Student: What is the target?

Tutor: A nucleoid-associated protein from Carboxydothermus, or possibly one domain of it. The site is mostly helical, with a neighbouring strand and loop.

Student: The target reads: MVSKGKQEVEKLDLDKLLAQGKKELLAKKIETVSPGGGIKVVLNGLMEVMEIKISPSLFKEEKVEYLEKLLKETFNLAAKRAQKIIAEEVEKNLSNSPLSNLFNLFG

The starting antibody Fv is: VH: QVQLVQSGAEVKKPGASVKVSCKASGYTFTVKSYHWVRQAPGQGLEWMGEILPFFGTTNYNEKFKSRVTMTRDTSTSTVYMELSSLRSEDTAVYYCAREVSFDQFGLWGQGTTVTVSS VL: DIQMTQSPSSLSASVGDRVTITCRASQGINNWLAWYQQKPGKAPKLLIYSASKLHTGVPSRFSGSGSGTDFTFTISSLQPEDIATYYCQQSGLDHPTFGQGTKLEIK

Structure prediction before any mutation:
Amino acid sequence: MVSKGKQEVEKLDLDKLLAQGKKELLAKKIETVSPGGGIKVVLNGLMEVMEIKISPSLFKEEKVEYLEKLLKETFNLAAKRAQKIIAEEVEKNLSNSPLSNLFNLFG
Amino acid sequence: QVQLVQSGAEVKKPGASVKVSCKASGYTFTVKSYHWVRQAPGQGLEWMGEILPFFGTTNYNEKFKSRVTMTRDTSTSTVYMELSSLRSEDTAVYYCAREVSFDQFGLWGQGTTVTVSS
Amino acid sequence: DIQMTQSPSSLSASVGDRVTITCRASQGINNWLAWYQQKPGKAPKLLIYSASKLHTGVPSRFSGSGSGTDFTFTISSLQPEDIATYYCQQSGLDHPTFGQGTKLEIK
Repeated sequence: MVSKGKQEVEKLDLDKLLAQGKKELLAKKIETVSPGGGIKVVLNGLMEVMEIKISPSLFKEEKVEYLEKLLKETFNLAAKRAQKIIAEEVEKNLSNSPLSNLFNLFG
Repeated sequence: QVQLVQSGAEVKKPGASVKVSCKASGYTFTVKSYHWVRQAPGQGLEWMGEILPFFGTTNYNEKFKSRVTMTRDTSTSTVYMELSSLRSEDTAVYYCAREVSFDQFGLWGQGTTVTVSS
Repeated sequence: DIQMTQSPSSLSASVGDRVTITCRASQGINNWLAWYQQKPGKAPKLLIYSASKLHTGVPSRFSGSGSGTDFTFTISSLQPEDIATYYCQQSGLDHPTFGQGTKLEIK
């Protein structure tokens, strides 16, 4: 019983921090363009696909395997870059949170 | 001063495994991506893979994917590369490197020589 | 893999000379190219990233240019300490790949 009130206060503070972090990640855009500019993929910081652009020149029948390879590589690169952005944004939010002040008290 | 300090040289027999460590000093270990690049004697540089310690996610060069494992220990700010089923052509210097920008490596460890011989 | 071809494979030049090394990508990589210097027994050292940006602490006699598939690395006035092997490296698509290297010697 004694710790229940403290846990609910800590949970509420965590929920607000996560909501702010989600809002900031939604605002991030990660644009990745294939070599030659034929494919563009835009992800947000939650890894949602916001845009795909494909050059019409890639729609030739003899280029299907090339198009598939290029799409796979472009999406994988975009996902890799998004993970790096997400990691940096989360760390930034932790550094700016009230929890960082408690950490300094123990140091 | 940020530095990458790698474990010492290894001599191995074919079929064995080697695990090389790379300890990062300084700030922000978990959010920086770390890469492994090797160089055989008299040869150029070959990218093996990467790990992002924050998520523990990895990306491997397909050439090594069946034999390589990259891990991290956030409590010691250390990343590891393990290569199994060693062959003589795996004899090389193995470098860890940290990104300055996406897949561009601004900080390098001193290298770890791995010699595979019968 | 995106293949990177450097030219020349080796060269000799005198102190004070302007040195030029080229790098050609098998596909367009926009400006996602780095240049490294490696001295015998040492780890590579980043000189140029994003094709033309000088890394921190690198002397201004080093420069890079190019985009797409054709890139140039220049030492405006060669110094004795510039004896090394130079590598280009792409990060535009797929996983990173390096050129075969250019060995630079002083006459």

How should I read positions and results?

Tutor: Numbering runs sequentially along each chain. H: and L: mark the heavy and light chains, and unprefixed residues are the target's. All structures and effects on binding here come from prediction, not from laboratory measurement.

Student: What happens with H:S33N, H:D103T and L:L93P?

Tutor: The mutant ranks far lower than the start, with no reliable pose. Originally, H:Ser33 grazes Lys84, H:Asp103 in CDR-H3 forms salt bridges with Lys80 and Lys84, and L:Leu93 rests against Pro35 and Glu73. Losing the charge may matter, but proline also constrains the CDR-L3 backbone.

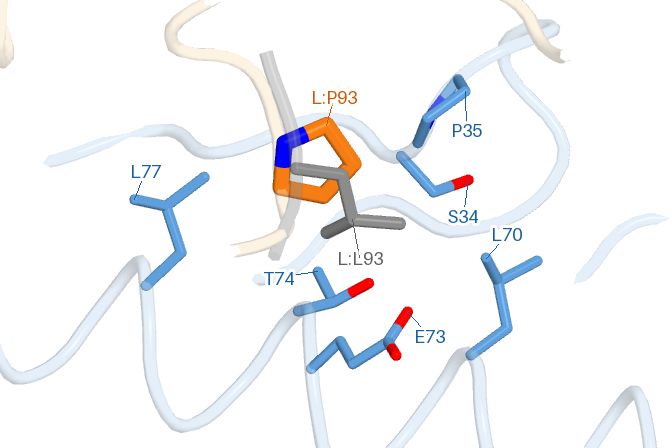
L:L93P is overlaid on the earlier pose near Pro35, Glu73 and Leu77, with the old side chain gray, the new one orange and target residues blue. Throughout, dashed lines are the polar contacts of just the one model drawn; only those that persist from model to model count as bonds in the text.

Student: And H:T30I with L:N30Q?

Tutor: The pair outperforms the start in silico and is carried forward. Neither original residue holds a steady contact. Now H:Ile30 in CDR-H1 meets Phe103 and Phe106, a natural match for a hydrophobic side chain, and the longer L:Gln30 in CDR-L1 reaches Val33. Either could account for the gain.

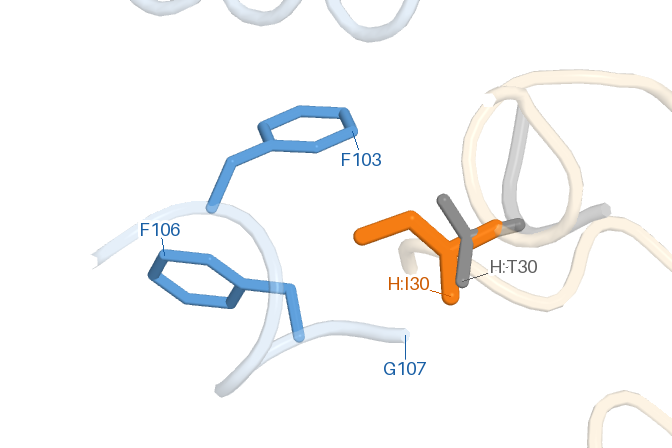
H:T30I is shown with Phe103, Phe106 and Gly107.

Student: What about H:T57I and L:Q30A?

Tutor: They rank lower than the best design so far. H:Ile57 in CDR-H2 still touches Gln83, but lacks the hydroxyl for threonine's hydrogen bond to it. The short L:Ala30 loses Val33. Packing also lapses between H:Ser33 and Lys84, and between H:Glu50 and Lys80.

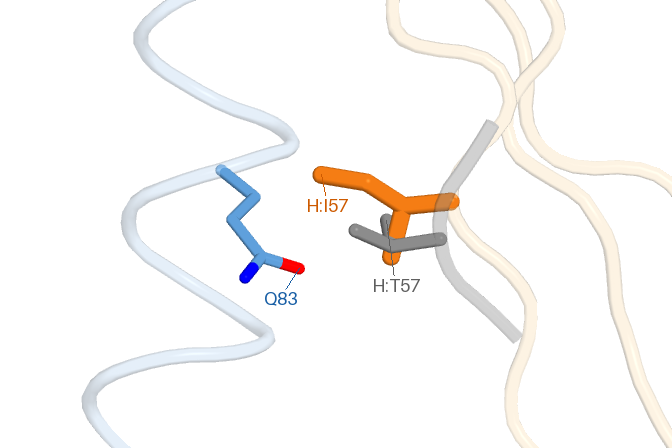
H:T57I is shown beside Gln83.

Student: How do H:I30L and H:F102Y fare?

Tutor: That is a predicted loss. H:Leu30 keeps Phe103 but trades Phe106 for Gly107. In CDR-H3, H:Phe102 lies against Arg81, Lys84 and Ile85, whereas the more polar tyrosine gives up Ile85. The backbone hydrogen bond from L:Ser91 to Arg81 also goes, so even these conservative changes appear to disturb the fit.

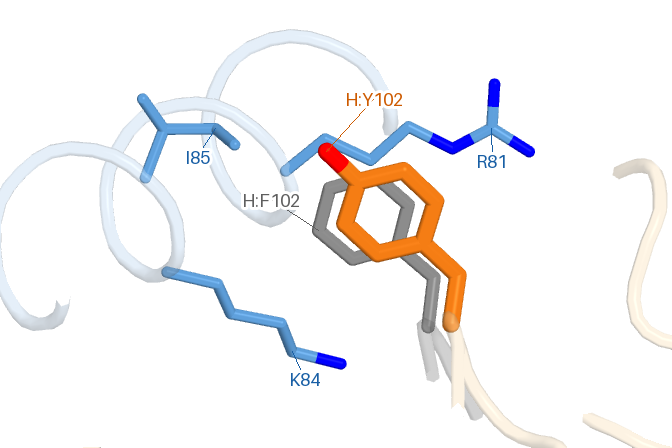
H:F102Y is shown with Arg81, Lys84 and Ile85.

Student: Suppose we combine H:D103L, L:G92R and L:D94E.

Tutor: The mutant is predicted to bind much worse, and its placement is uncertain. Leucine cannot make the salt bridges of H:Asp103. L:Gly92 skims Val33, Leu77 and Arg81, so arginine there could bring crowding and repulsion. L:Glu94 retains the negative charge that sat near Glu73.

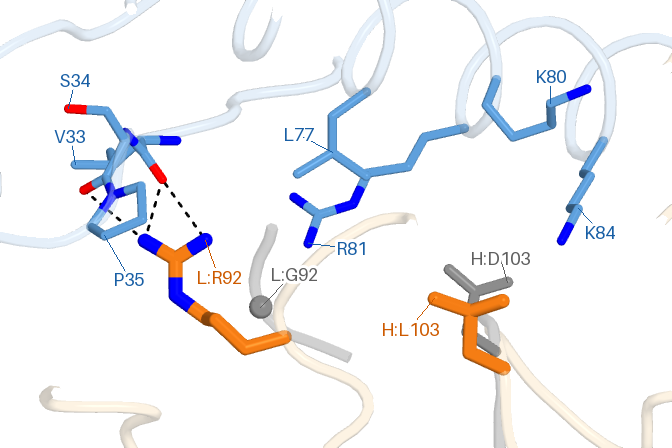
L:G92R and H:D103L are shown with Val33, Leu77, Lys80, Arg81 and Lys84.

Student: What do H:F29H, H:I30Q and H:F102E do?

Tutor: They are predicted to be very damaging, leaving no trustworthy pose. All replace hydrophobic residues with polar ones. H:Phe29 only brushes Gly107, but H:Ile30 and H:Phe102 supply real packing. Glutamate might seem suited to Arg81 and Lys84, yet it cannot cover their aliphatic stems and Ile85 as a ring does.

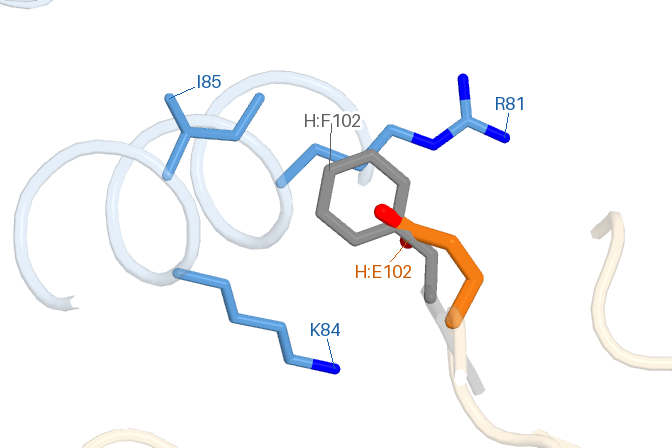
H:F102E is shown with Arg81, Lys84 and Ile85.

Student: And H:E99T alone?

Tutor: A large predicted loss, with no dependable pose. H:Glu99 in CDR-H3 lies along Lys84 and forms a salt bridge with it. Threonine is shorter, branched and neutral. Since nothing else changes, this position evidently matters, probably through its charge.

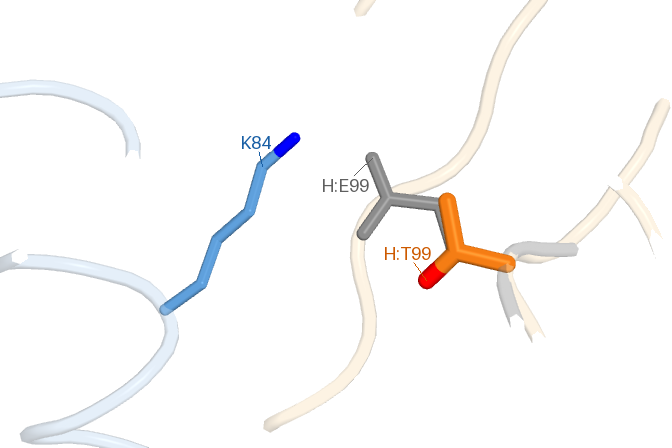
H:E99T is overlaid on the earlier pose beside Lys84.

Student: What of H:F102Y, H:D103S and L:W32Y?

Tutor: The mutant underperforms badly in silico and cannot be placed confidently. Serine removes the charge paired with Lys80 and Lys84, while both aromatics against Arg81, H:Phe102 and L:Trp32, are altered. Each mutant that neutralizes H:Asp103 has ranked far lower, though always with other mutations present.

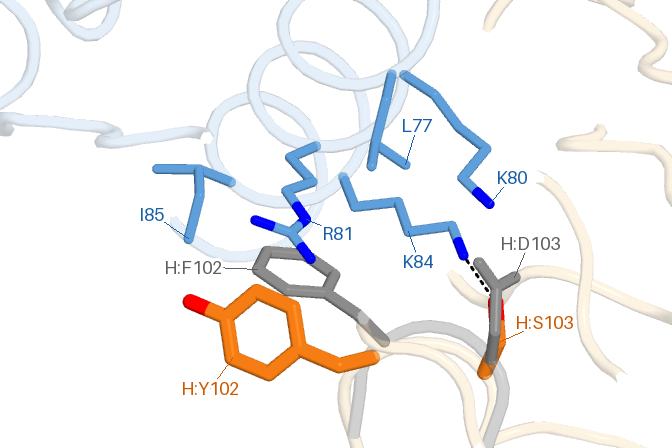
H:F102Y and H:D103S are shown with Lys80, Arg81, Lys84 and Ile85.

Student: How about H:E50L with L:L93I?

Tutor: Predicted binding is far worse, and no convincing pose emerges. H:Glu50 in CDR-H2 forms salt bridges with Lys80 and Lys84, which leucine cannot do. That is a plausible cause, although isoleucine also changes the shape presented to Pro35.

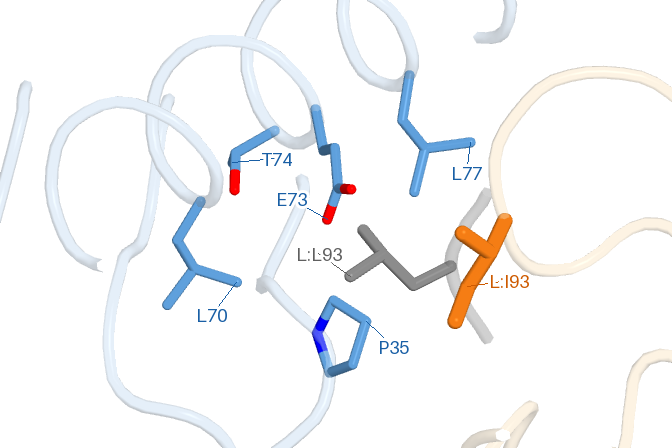
L:L93I is shown with Pro35, Glu73 and Leu77.

Student: And H:T28S with H:F54W?

Tutor: They rank lower, with the pose in doubt. H:Thr28 makes only glancing contact with Glu91, while H:Phe54 in CDR-H2 sits on Ala87 and Val90. Tryptophan may be too bulky for that patch, but its effect cannot be separated from the serine's.

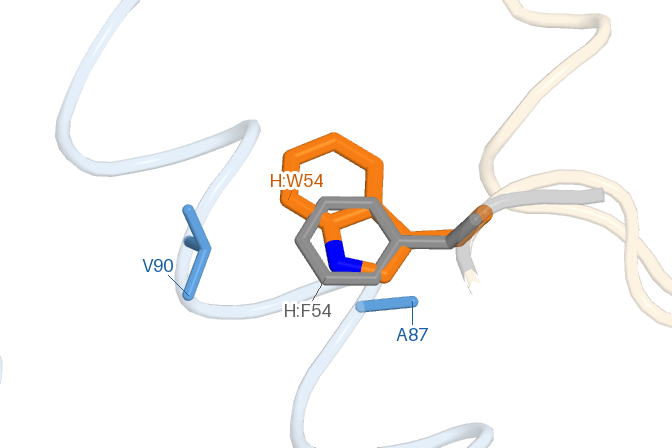
H:F54W is shown with Ala87 and Val90.

Student: What does L:D94L do?

Tutor: It is predicted to be advantageous, and joins the best design so far. The aspartate in CDR-L3 sat near the similarly charged Glu73. Leucine instead nestles against Asn76 and Lys80, with a backbone hydrogen bond to Lys80. The gain plausibly comes from added packing, perhaps helped by reduced repulsion.

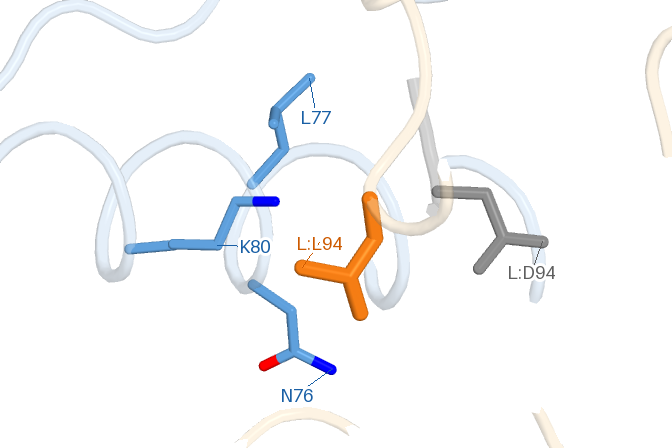
L:D94L is shown with Asn76, Leu77 and Lys80.

Student: What about H:S33K, H:L52F and L:L93V?

Tutor: The mutant ranks much lower and has no credible pose. H:Ser33 sits against Lys84, so lysine there would put like charges together. Phenylalanine may crowd the spot where H:Leu52 meets Gln83 and Lys84, and valine shortens the side chain facing Pro35.

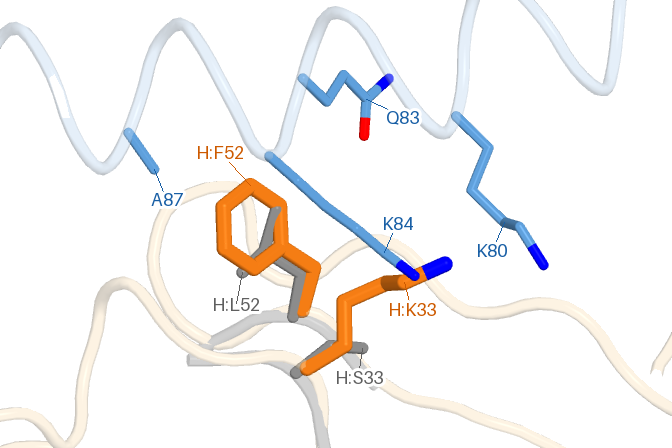
H:L52F and H:S33K are overlaid on the earlier pose near Lys80, Gln83, Lys84 and Ala87.

Student: And H:L52H, H:F55L and L:S91D?

Tutor: A steep predicted loss, without a well-defined pose. Histidine makes the H:Leu52 position more polar, and leucine removes the H:Phe55 ring from Gln83 and Ile86. L:Ser91 bonds to Arg81 through its backbone, so an aspartate there need not add anything. The individual effects remain unresolved.

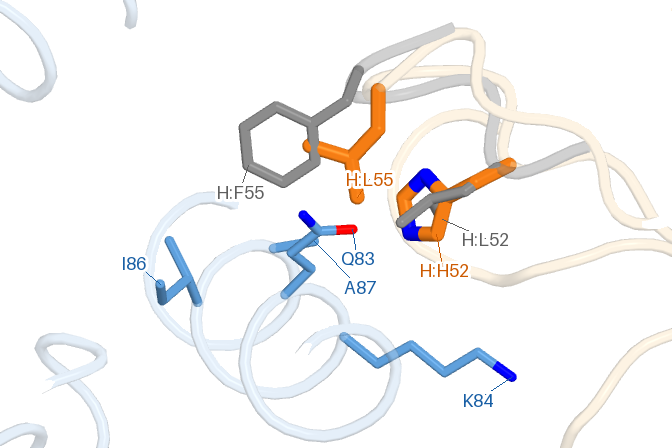
H:L52H and H:F55L are shown with Gln83, Lys84, Ile86 and Ala87.

Student: How do H:E99D, L:S91A and L:L93S fare?

Tutor: Together they are predicted to bind better, and all are kept. H:Asp99 packs less against Lys84 but preserves the salt bridge, supporting the idea that charge is what threonine lacked. L:Ala91 retains the backbone hydrogen bond to Arg81. L:Ser93 only grazes Pro35 and Leu77, giving up leucine's packing on Pro35, while L:Leu94 gains Leu77. Smaller side chains may let CDR-L3 settle more favorably.

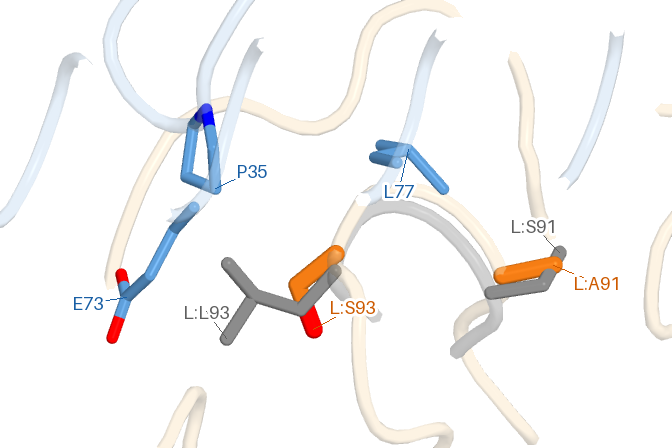
L:L93S and L:S91A are shown with Pro35, Glu73 and Leu77.

Student: What if we restore starting residues with L:Q30N and L:L94D?

Tutor: That underperforms the best design so far in silico. L:Asn30 scarcely reaches Val33, where glutamine made firm contact. L:Asp94 now forms a salt bridge with Lys80, but loses leucine's packing on Asn76, Leu77 and Lys80, along with the backbone hydrogen bond. The new charge pair apparently does not make up for these losses.

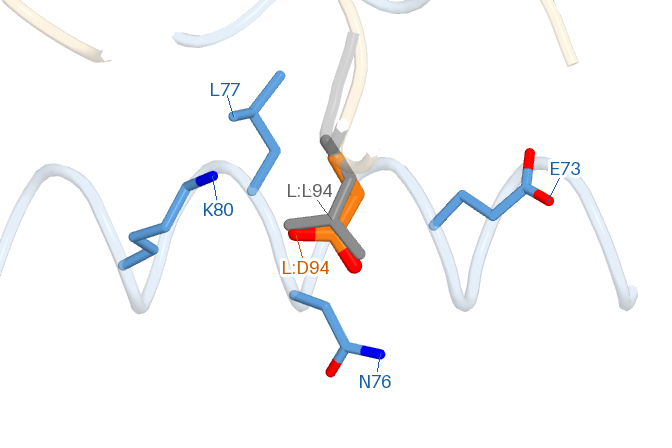
L:L94D is shown with Glu73, Asn76, Leu77 and Lys80.

Student: And L:S93I?

Tutor: It ranks lower, so serine stays. Isoleucine presses against Pro35, which serine only brushes, so the contacts do not explain the result. Its branched bulk might hinder the loop's fit.

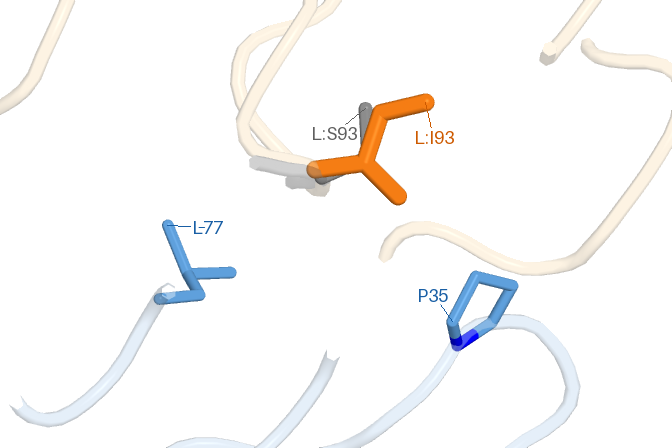
L:S93I is shown with Pro35 and Leu77.

Student: Which design comes out best overall?

Tutor: The one carrying H:T30I, H:E99D, L:N30Q, L:S91A, L:L93S and L:D94L. It ranks far higher than the start, with moderate confidence in the predicted interface.

Its sequence is: VH: QVQLVQSGAEVKKPGASVKVSCKASGYTFIVKSYHWVRQAPGQGLEWMGEILPFFGTTNYNEKFKSRVTMTRDTSTSTVYMELSSLRSEDTAVYYCARDVSFDQFGLWGQGTTVTVSS VL: DIQMTQSPSSLSASVGDRVTITCRASQGIQNWLAWYQQKPGKAPKLLIYSASKLHTGVPSRFSGSGSGTDFTFTISSLQPEDIATYYCQQAGSLHPTFGQGTKLEIK

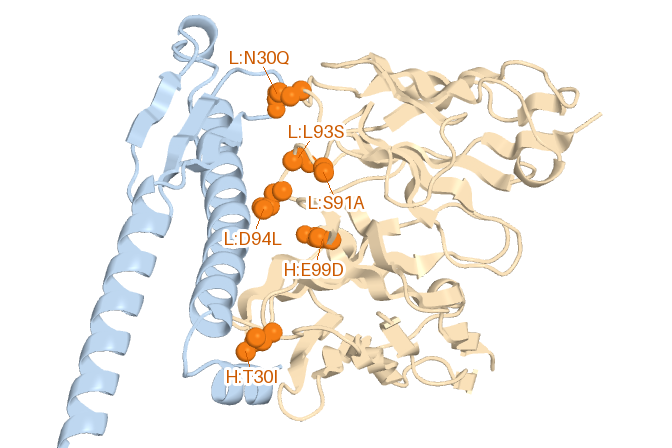
The whole final complex shows the target in pale blue, the binder in pale orange and side chains that differ from the start as orange spheres.

Student: So what does this target want from a binder?

Tutor: The predictions favor acidic residues at H:50, H:99 and H:103 around Lys80 and Lys84, with H:99 the only one tested alone. Hydrophobic side chains surround them: H:Phe102 on Arg81, Lys84 and Ile85, L:Trp32 on Arg81, and H:Leu52, H:Phe54 and H:Phe55 along the helix from Gln83 to Val90. H:Thr57 adds a hydrogen bond to Gln83. H:Ile30 arrived with a gain, but is not among the final design's main contacts.

In the light chain, the predictions favor leucine over aspartate at L:94, a small residue at L:93, and glutamine at L:30 to reach Val33. They argue against neutralizing the acidic cluster or making the hydrophobic contacts polar and, more tentatively, against adding bulk or positive charge near Arg81 and Lys84.